Designing a minibinder against a bacterial DUF7479 domain-containing protein

The target is a bacterial DUF7479 domain-containing protein.

Target sequence: MNSYEHIVLDISEEGERLLEGRLILREDVQKVIQHAEATGKKLVHRCTGRSLAFYRPKAVTYWVEYSRTDEAYRVFTAYSHRMVLKSSGSTNEWVKSGAGSDWHCDQCRTPLEVQTVRLQYMQSIFPINLPACSSCGFILIDEELAIGKVAEAEQALEDK

Starting binder sequence: NIELDEASLERRIARLLRRRRGGRITRREAERLFRRLRRKYPRPFRRYRRSIIRLFQRFIYYV

The two are predicted to dock like this:
């Protein structure tokens, strides 16, 4: 039995329909949660305490927003993207902005700061300003961005 | 409506997926095709959900 198969999921009926419509399997979600809990590489929302993490088991990066219950992991949403982060941000590329995020890097115990990062898909590179941990470089791609502008860019390149 | 076994349904889906863009499909096209076929074959899609979604995932573009 793979390590992720031990992850018990609690997903509402609406959540199951969301995952199905996004062609995301429960095992894709389990892999993200297992990776996040094993490595500590996750974000925590300062108001809700929910966790948000990603994992790229092969060619797709999956994101899961979840919380731990006594016996399971409650899943609030999951989404995906195909763009790849080309490099972790460096302090020389930081964009100093007052706009923060309610997500904190759990491993580093710090809020995120906006940083210029490079996303790549196929032969194209997209510089974009995103919240990231200045200590470890964990970059946030939130659901709205993933299903909106990122998905639109991916679709345009796939259509060519 | 005659229900197909898993292998027959998967072969039919794979043929539809292979006809598009040299055997690759965009994510939005895959989602639309999935919804259309689920309406046509609701019980087989519910019974074989995992295999069918995995099959679609294999044909979606990625780098």
């Amino acid at each position: 039995m793979n390590s992720y198969e031990h992850i018990v999921l609690d997903i509402s009926e609406e959540g199951e329909r969301l995952l199905e419509g996004r062609l995301i399997l429960r095992e894709d979600v389990q892999k993200v949660i297992q990776h996040a809990e094993a490595t500590g590489k996750k974000l925590v929302h300062r108001c809700t305490g929910r966790s948000l993490a990603f994992y790229r088991p092969k060619a797709v990066t999956y994101w899961v927003e979840y919380s731990r219950t006594d016996e399971a992991y409650r899943v609030f949403t999951a989404y995906s993207h195909r763009m790849v982060l080309k490099s972790s941000g460096s302090t020389n590329e930081w964009v100093k902005s007052g706009a923060g995020s309610d997500w904190h890097c759990d491993q580093c115990r710090t809020p995120l700061e906006v940083q210029t990062v490079r996303l790549q898909y196929m032969q194209s590179i997209f510089p974009i300003n995103l919240p990231a941990c200045s200590s470890c470089g964990f970059i946030l791609i939130d659901e709205e961005l993933a299903i909106g502008k990122v998905a639109e860019a991916e679709q345009a390149l796939e259509d060519k | 409506n005659i229900e197909l076994d898993e292998a027959s349904l998967e072969r039919r889906i794979a043929r539809l997926l292979r006809r598009r863009r040299g055997g690759r499909i965009t994510r939005r096209e895959a989602e639309r095709l999935f919804r259309r076929l689920r309406r046509k074959y609701p019980r087989p899609f519910r019974r074989y959900r995992r295999s069918i979604i995995r099959l679609f995932q294999r044909f979606i573009y990625y780098v």

All structures and outcomes described here come from a model that predicts structures, and none was measured in an experiment.

The first mutant, p.Phe56Tyr + p.Tyr61Gln, ranks far lower than the starting design, which remains the baseline. The binder's Tyr56 lies against target Leu23, as Phe56 did. Binder Tyr61, however, had a backbone hydrogen bond to target Arg82 and rested on target Glu158, whereas Gln61 holds no stable contact. The binder also shifts on the target. Losing the ring at 61 may loosen its tail, although the two edits cannot be separated.

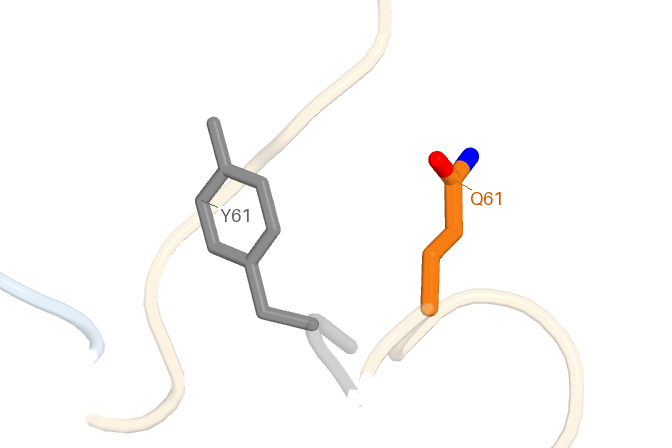
The p.Tyr61Gln site with the old binder laid onto the new pose, old side chain gray and new orange; target residues, blue in other close-ups, are too distant to appear. Throughout, dashed lines are the polar contacts of just the one model drawn; the discussion ignores those that don't recur across predictions.

With p.Ile13Val, predicted binding is essentially unchanged, and the edit is not kept. Position 13 is in the binder's first helix, and neither side chain steadily touches the target, so trimming a carbon here seems to matter little.

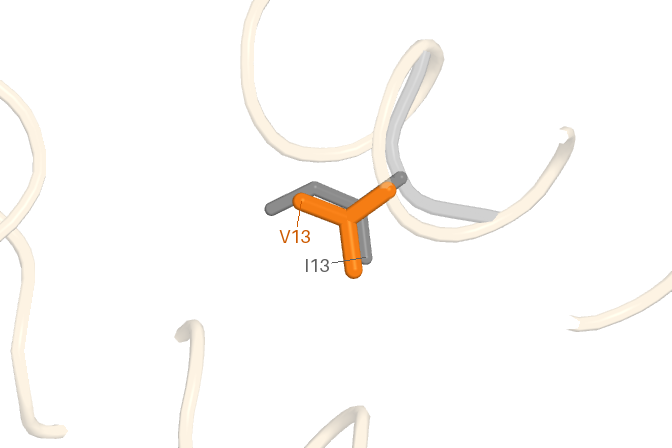
The p.Ile13Val site, with no target residue near enough to draw.

The edit p.Arg50Leu is predicted to weaken binding greatly. Arg50, in the binder's third helix, lies against target Leu25 and forms a salt bridge with target Glu27. Leucine preserves the nonpolar contact but cannot pair with a carboxylate, which points to the salt bridge as the important loss. The baseline keeps its arginine.

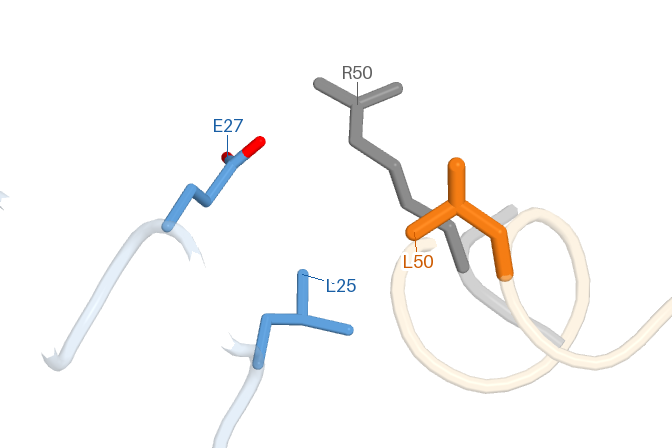
The p.Arg50Leu edit beside target Leu25 and Glu27.

By the model, p.Phe56Val is far less likely to bind, and it is dropped. The binder's Phe56 reaches from the third helix to target Leu23. Valine is shorter and, being beta-branched, less suited to a helix. Either property could matter, but the mutant cannot be placed reliably on the target, so its contacts are unknown.

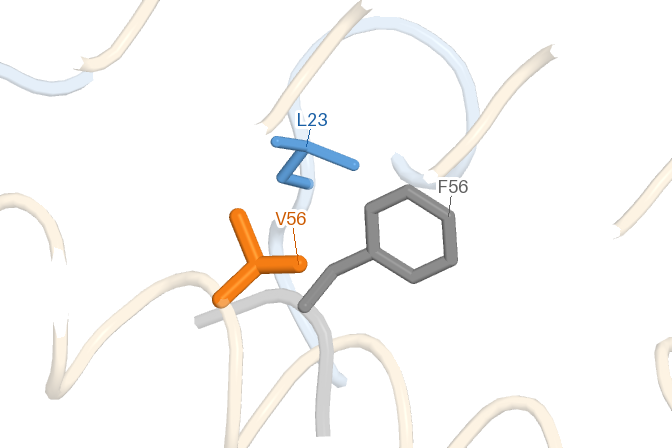
The p.Phe56Val edit with target Leu23.

At the same position, p.Phe56His ranks lower than the baseline and is also discarded. His56 still touches target Leu23, but the binder moves, and its Thr26 loses hold of target Gln155 and Glu158. Touching Leu23 is evidently not enough. Taken with the valine and tyrosine mutants, this suggests that the position suits a large ring without polar groups, perhaps to support the binder's own packing.

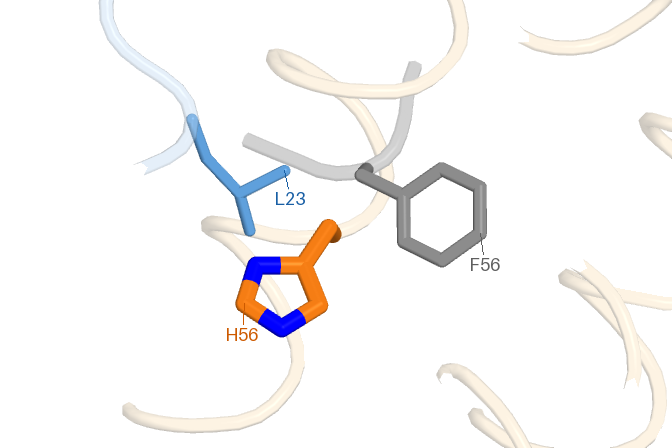
The p.Phe56His edit with target Leu23.

Predicted binding is reduced for p.Glu31His + p.Ile60Arg, so the baseline stands. Binder His31 contacts target Leu23, as the glutamate did. Binder Ile60 only grazed target Leu23 and Arg82, while Arg60 lies against Arg82 and hydrogen-bonds to it through the binder backbone. This brings like charges together, and the pose shifts, separating binder Thr26 from target Gln155. Repulsion is a plausible cause, though the edit at 31 may contribute.

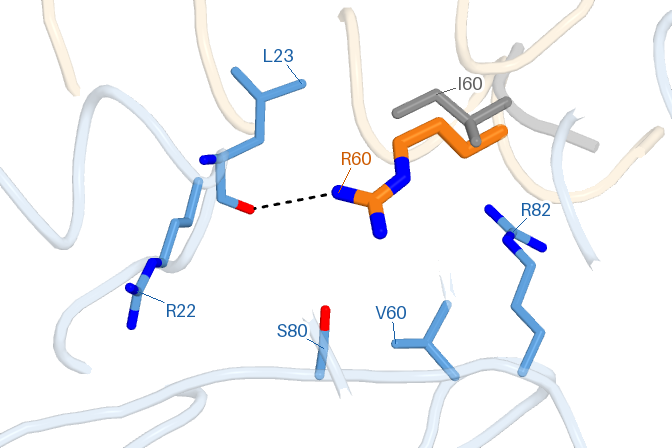
The p.Ile60Arg edit among target Arg22, Leu23, Val60, Ser80 and Arg82.

Predicted binding is improved for p.Arg27Gln, which becomes the baseline. Arg27, in the binder's second helix, had hydrogen bonding to target Ser80 and a salt bridge to target Glu154, but it sat close to the positive charge of target Arg82. Neutral Gln27 stays against Arg82 and now hydrogen-bonds to it, as well as to the backbone of target Arg22. Binder Ile60 also settles against Arg82. Replacing a repulsion with a hydrogen bond appears to be worth more here than the salt bridge given up.

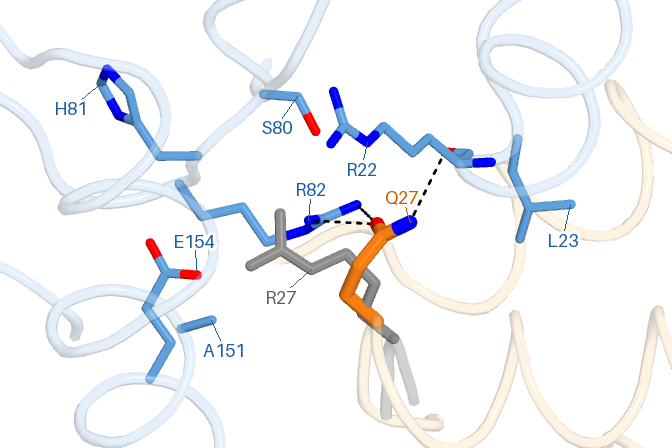
The p.Arg27Gln edit with nearby target residues, including Arg22, Ser80, Arg82 and Glu154.

Added to the Gln27 baseline, p.Ala14Glu is computed to be about neutral and is not carried forward. Like its neighbor at 13, this first-helix position has no lasting contact with the target before or after the edit, so the new charge finds no partner there.

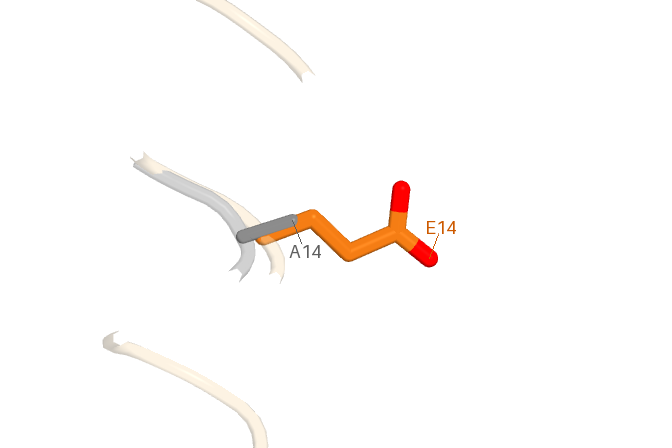
The p.Ala14Glu site, with no target residue within drawing range.

The mutant p.Arg28Lys + p.Arg49Thr is computed to be strongly unfavorable and is set aside. In the baseline, Arg28 of the binder's second helix hydrogen-bonds to the backbone of target Ile147, lies along Ala151, Glu152 and Gln155, and pairs with the charge of Glu152. Arg49 of the third helix forms salt bridges with target Glu16 and Glu20. The mutant has no trustworthy modelled position. Lysine keeps the charge but lacks arginine's broad hydrogen-bonding group, and threonine gives up both charge and reach, so either edit could be responsible.

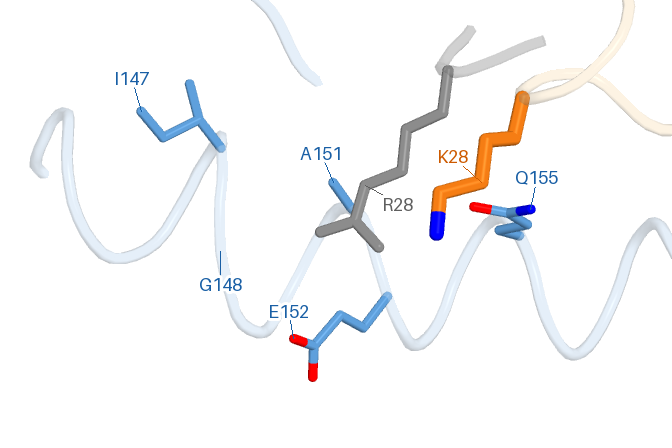
The p.Arg28Lys edit, laid onto the earlier design's pose, with target Ile147, Gly148, Ala151, Glu152 and Gln155.

Next, p.Arg21Lys + p.Arg49Tyr ranks far lower, leaving the baseline as it is. Arg21, in a binder loop, forms a salt bridge with target Asp159, which lysine could in principle maintain. Tyrosine at 49 cannot replace the charge pairing with target Glu16 and Glu20. That makes position 49 the likelier cause on chemical grounds, but the model finds no dependable arrangement of the complex to check this against.

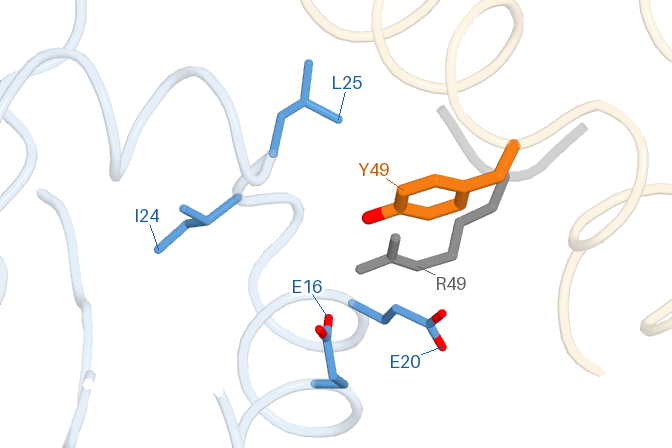
The p.Arg49Tyr edit near target Glu16, Glu20, Ile24 and Leu25.

For p.Arg28Leu + p.Ile60Met, predicted binding is sharply reduced, and neither edit is retained. Binder Leu28 touches only target Gln155, without arginine's hydrogen bond to Ile147 or salt bridge to Glu152. Binder Met60 loses the contact that isoleucine made with target Arg82. The binder repositions, and its Arg21 no longer pairs with target Asp159. Leucine seems a poor substitute where the target offers polar partners, though the loss at 60 may share the blame.

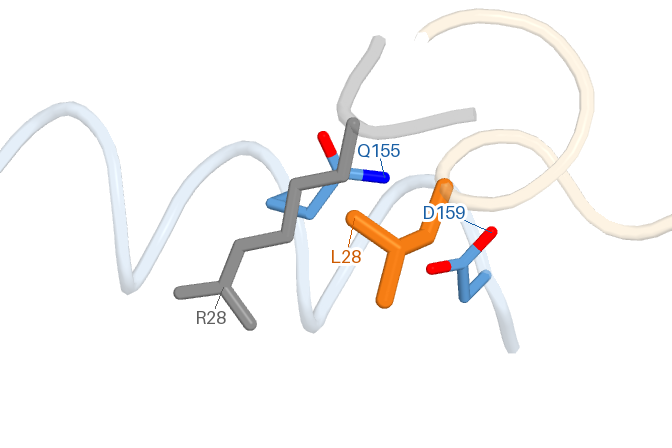
The p.Arg28Leu edit, with the old binder laid onto the new pose, beside target Gln155 and Asp159.

The pair p.Thr26Gly + p.Arg28Lys makes the design much less likely to bind, by the model, and is rejected. Thr26, in the loop before the binder's second helix, rests on target Gln155 and Glu158. Glycine removes that side chain and makes the loop more flexible, while lysine may fail to reproduce the contacts of binder Arg28. Both explanations are inferences, since the mutant's placement is uncertain.

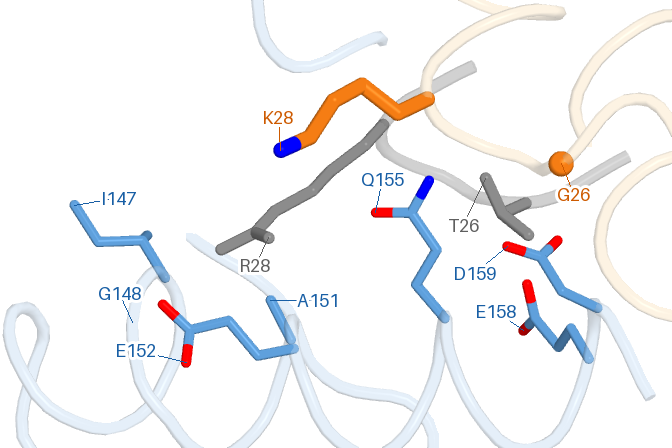
The p.Thr26Gly + p.Arg28Lys edits with target residues including Ile147, Glu152, Gln155 and Glu158.

Combining p.Arg49Ile + p.Val63Phe is predicted to weaken binding severely, so the baseline holds. Isoleucine at 49 offers no charge to target Glu16 and Glu20. The binder's terminal Val63 only brushes target Tyr121 and Met122, and whether a larger ring would fit there is unclear because no reliable complex emerges. The result is consistent with a need for Arg49 without isolating it.

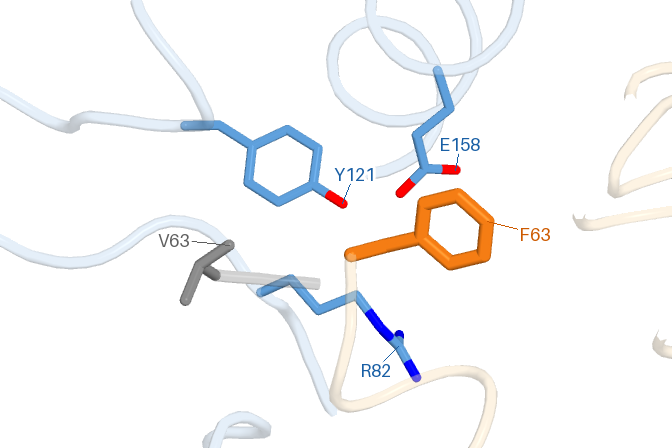
The p.Val63Phe edit, laid onto the earlier design's pose, with target Arg82, Tyr121 and Glu158.

The single edit p.Ala30Val ranks far below the baseline and is not adopted. Ala30, in the binder's second helix, makes only glancing contact with target Leu23, and the model cannot settle on a position for the mutant. So slight a contact does not explain the result. There may be room for only a methyl group, or valine may disturb the helix.

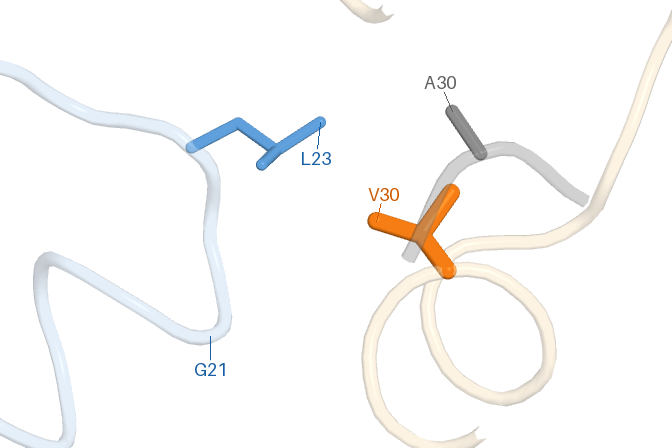
The p.Ala30Val edit beside target Gly21 and Leu23.

With p.Thr26Arg + p.Arg49Asp, predicted binding is greatly reduced, and the baseline is kept. A long, charged side chain replaces the compact threonine next to target Gln155 and Glu158. At binder position 49, aspartate puts a negative charge where arginine paired with target Glu16 and Glu20. Crowding and repulsion are both plausible, but the modelled complex is too uncertain to show either.

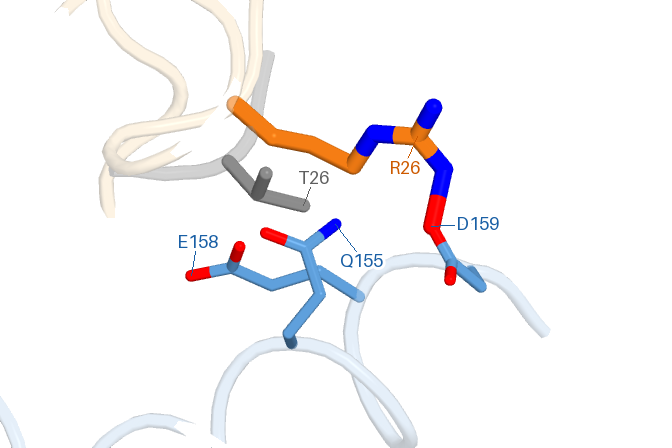
The p.Thr26Arg edit near target Gln155, Glu158 and Asp159.

The mutant p.Arg50Phe + p.Arg54Tyr is computed to be highly unfavorable and goes no further. These binder arginines, a turn apart on the third helix, both form salt bridges with target Glu27. The aromatic replacements yield no credible docked structure. As with leucine at 50, the likely lesson is that bulk cannot stand in for positive charge opposite this glutamate.

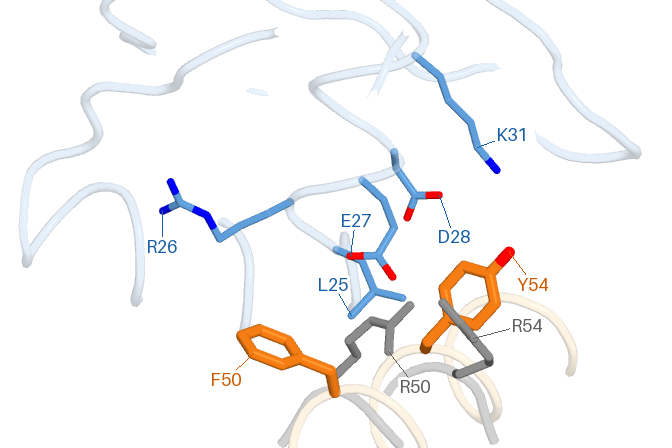
The p.Arg50Phe + p.Arg54Tyr edits, laid onto the earlier design's pose, with target Leu25, Arg26, Glu27, Asp28 and Lys31.

The mutant p.Phe34Tyr + p.Gln57Arg is predicted to strengthen binding, and both edits enter the baseline. In the binder's second helix, Tyr34 keeps the ring's contacts with target Glu20 and Leu23 and adds a hydrogen bond to Glu20. In the third helix, Arg57 retains glutamine's hydrogen bonds to the target's Leu23 backbone and Tyr62. It also lies against target Leu25 and turns a hydrogen bond with target Asp28 into a salt bridge. Meanwhile, binder Phe56 and Ile60 lose their respective contacts with target Leu23 and Arg82. Each edit adds a polar interaction while preserving existing contacts, so either or both may account for the gain.

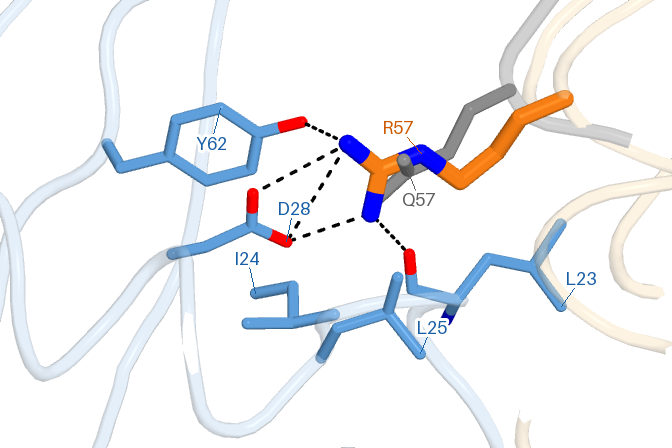
The p.Gln57Arg edit among target Leu23, Ile24, Leu25, Asp28 and Tyr62.

The best design overall carries p.Arg27Gln + p.Phe34Tyr + p.Gln57Arg. It ranks far higher than the start, and its interface is predicted with confidence.

Final binder sequence: NIELDEASLERRIARLLRRRRGGRITQREAERLYRRLRRKYPRPFRRYRRSIIRLFRRFIYYV

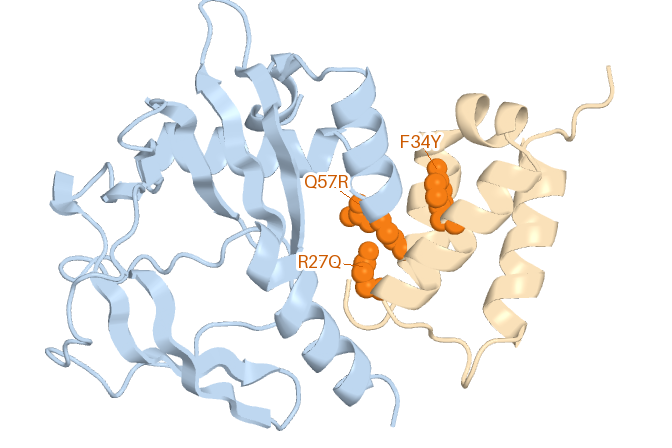
The whole final complex, with the target pale blue, the binder pale orange and the side chains that differ from the start as orange spheres.

The predictions favor a binder that covers the target's Leu23 and Leu25 with nonpolar surface and meets the surrounding acids with arginines. Binder Ile53 and the ring at 34 supply much of that cover. Binder Arg38 and Arg49 pair with target Glu20, and binder Arg50 and Arg54 with target Glu27, the evidence being most direct for Arg50. Tyrosine at 34 and arginine at 57, favored as a pair, engage target Glu20 and Asp28. Beside target Arg82 the preference changes, and a neutral hydrogen-bonding glutamine at binder position 27 does better than arginine. Binder Thr26 and Arg28 hold the target helix around Gln155, and binder Arg21 reaches target Asp159.

The model also favors keeping the binder's small Ala30 and its Phe56, even though neither is a main contact in the final complex. It disfavors removing the charge at binder position 50. On the less certain evidence of paired edits, it also argues against replacing binder Thr26, Arg28, Arg49 or Tyr61, and against placing a positive charge at position 60, next to the target's Arg82.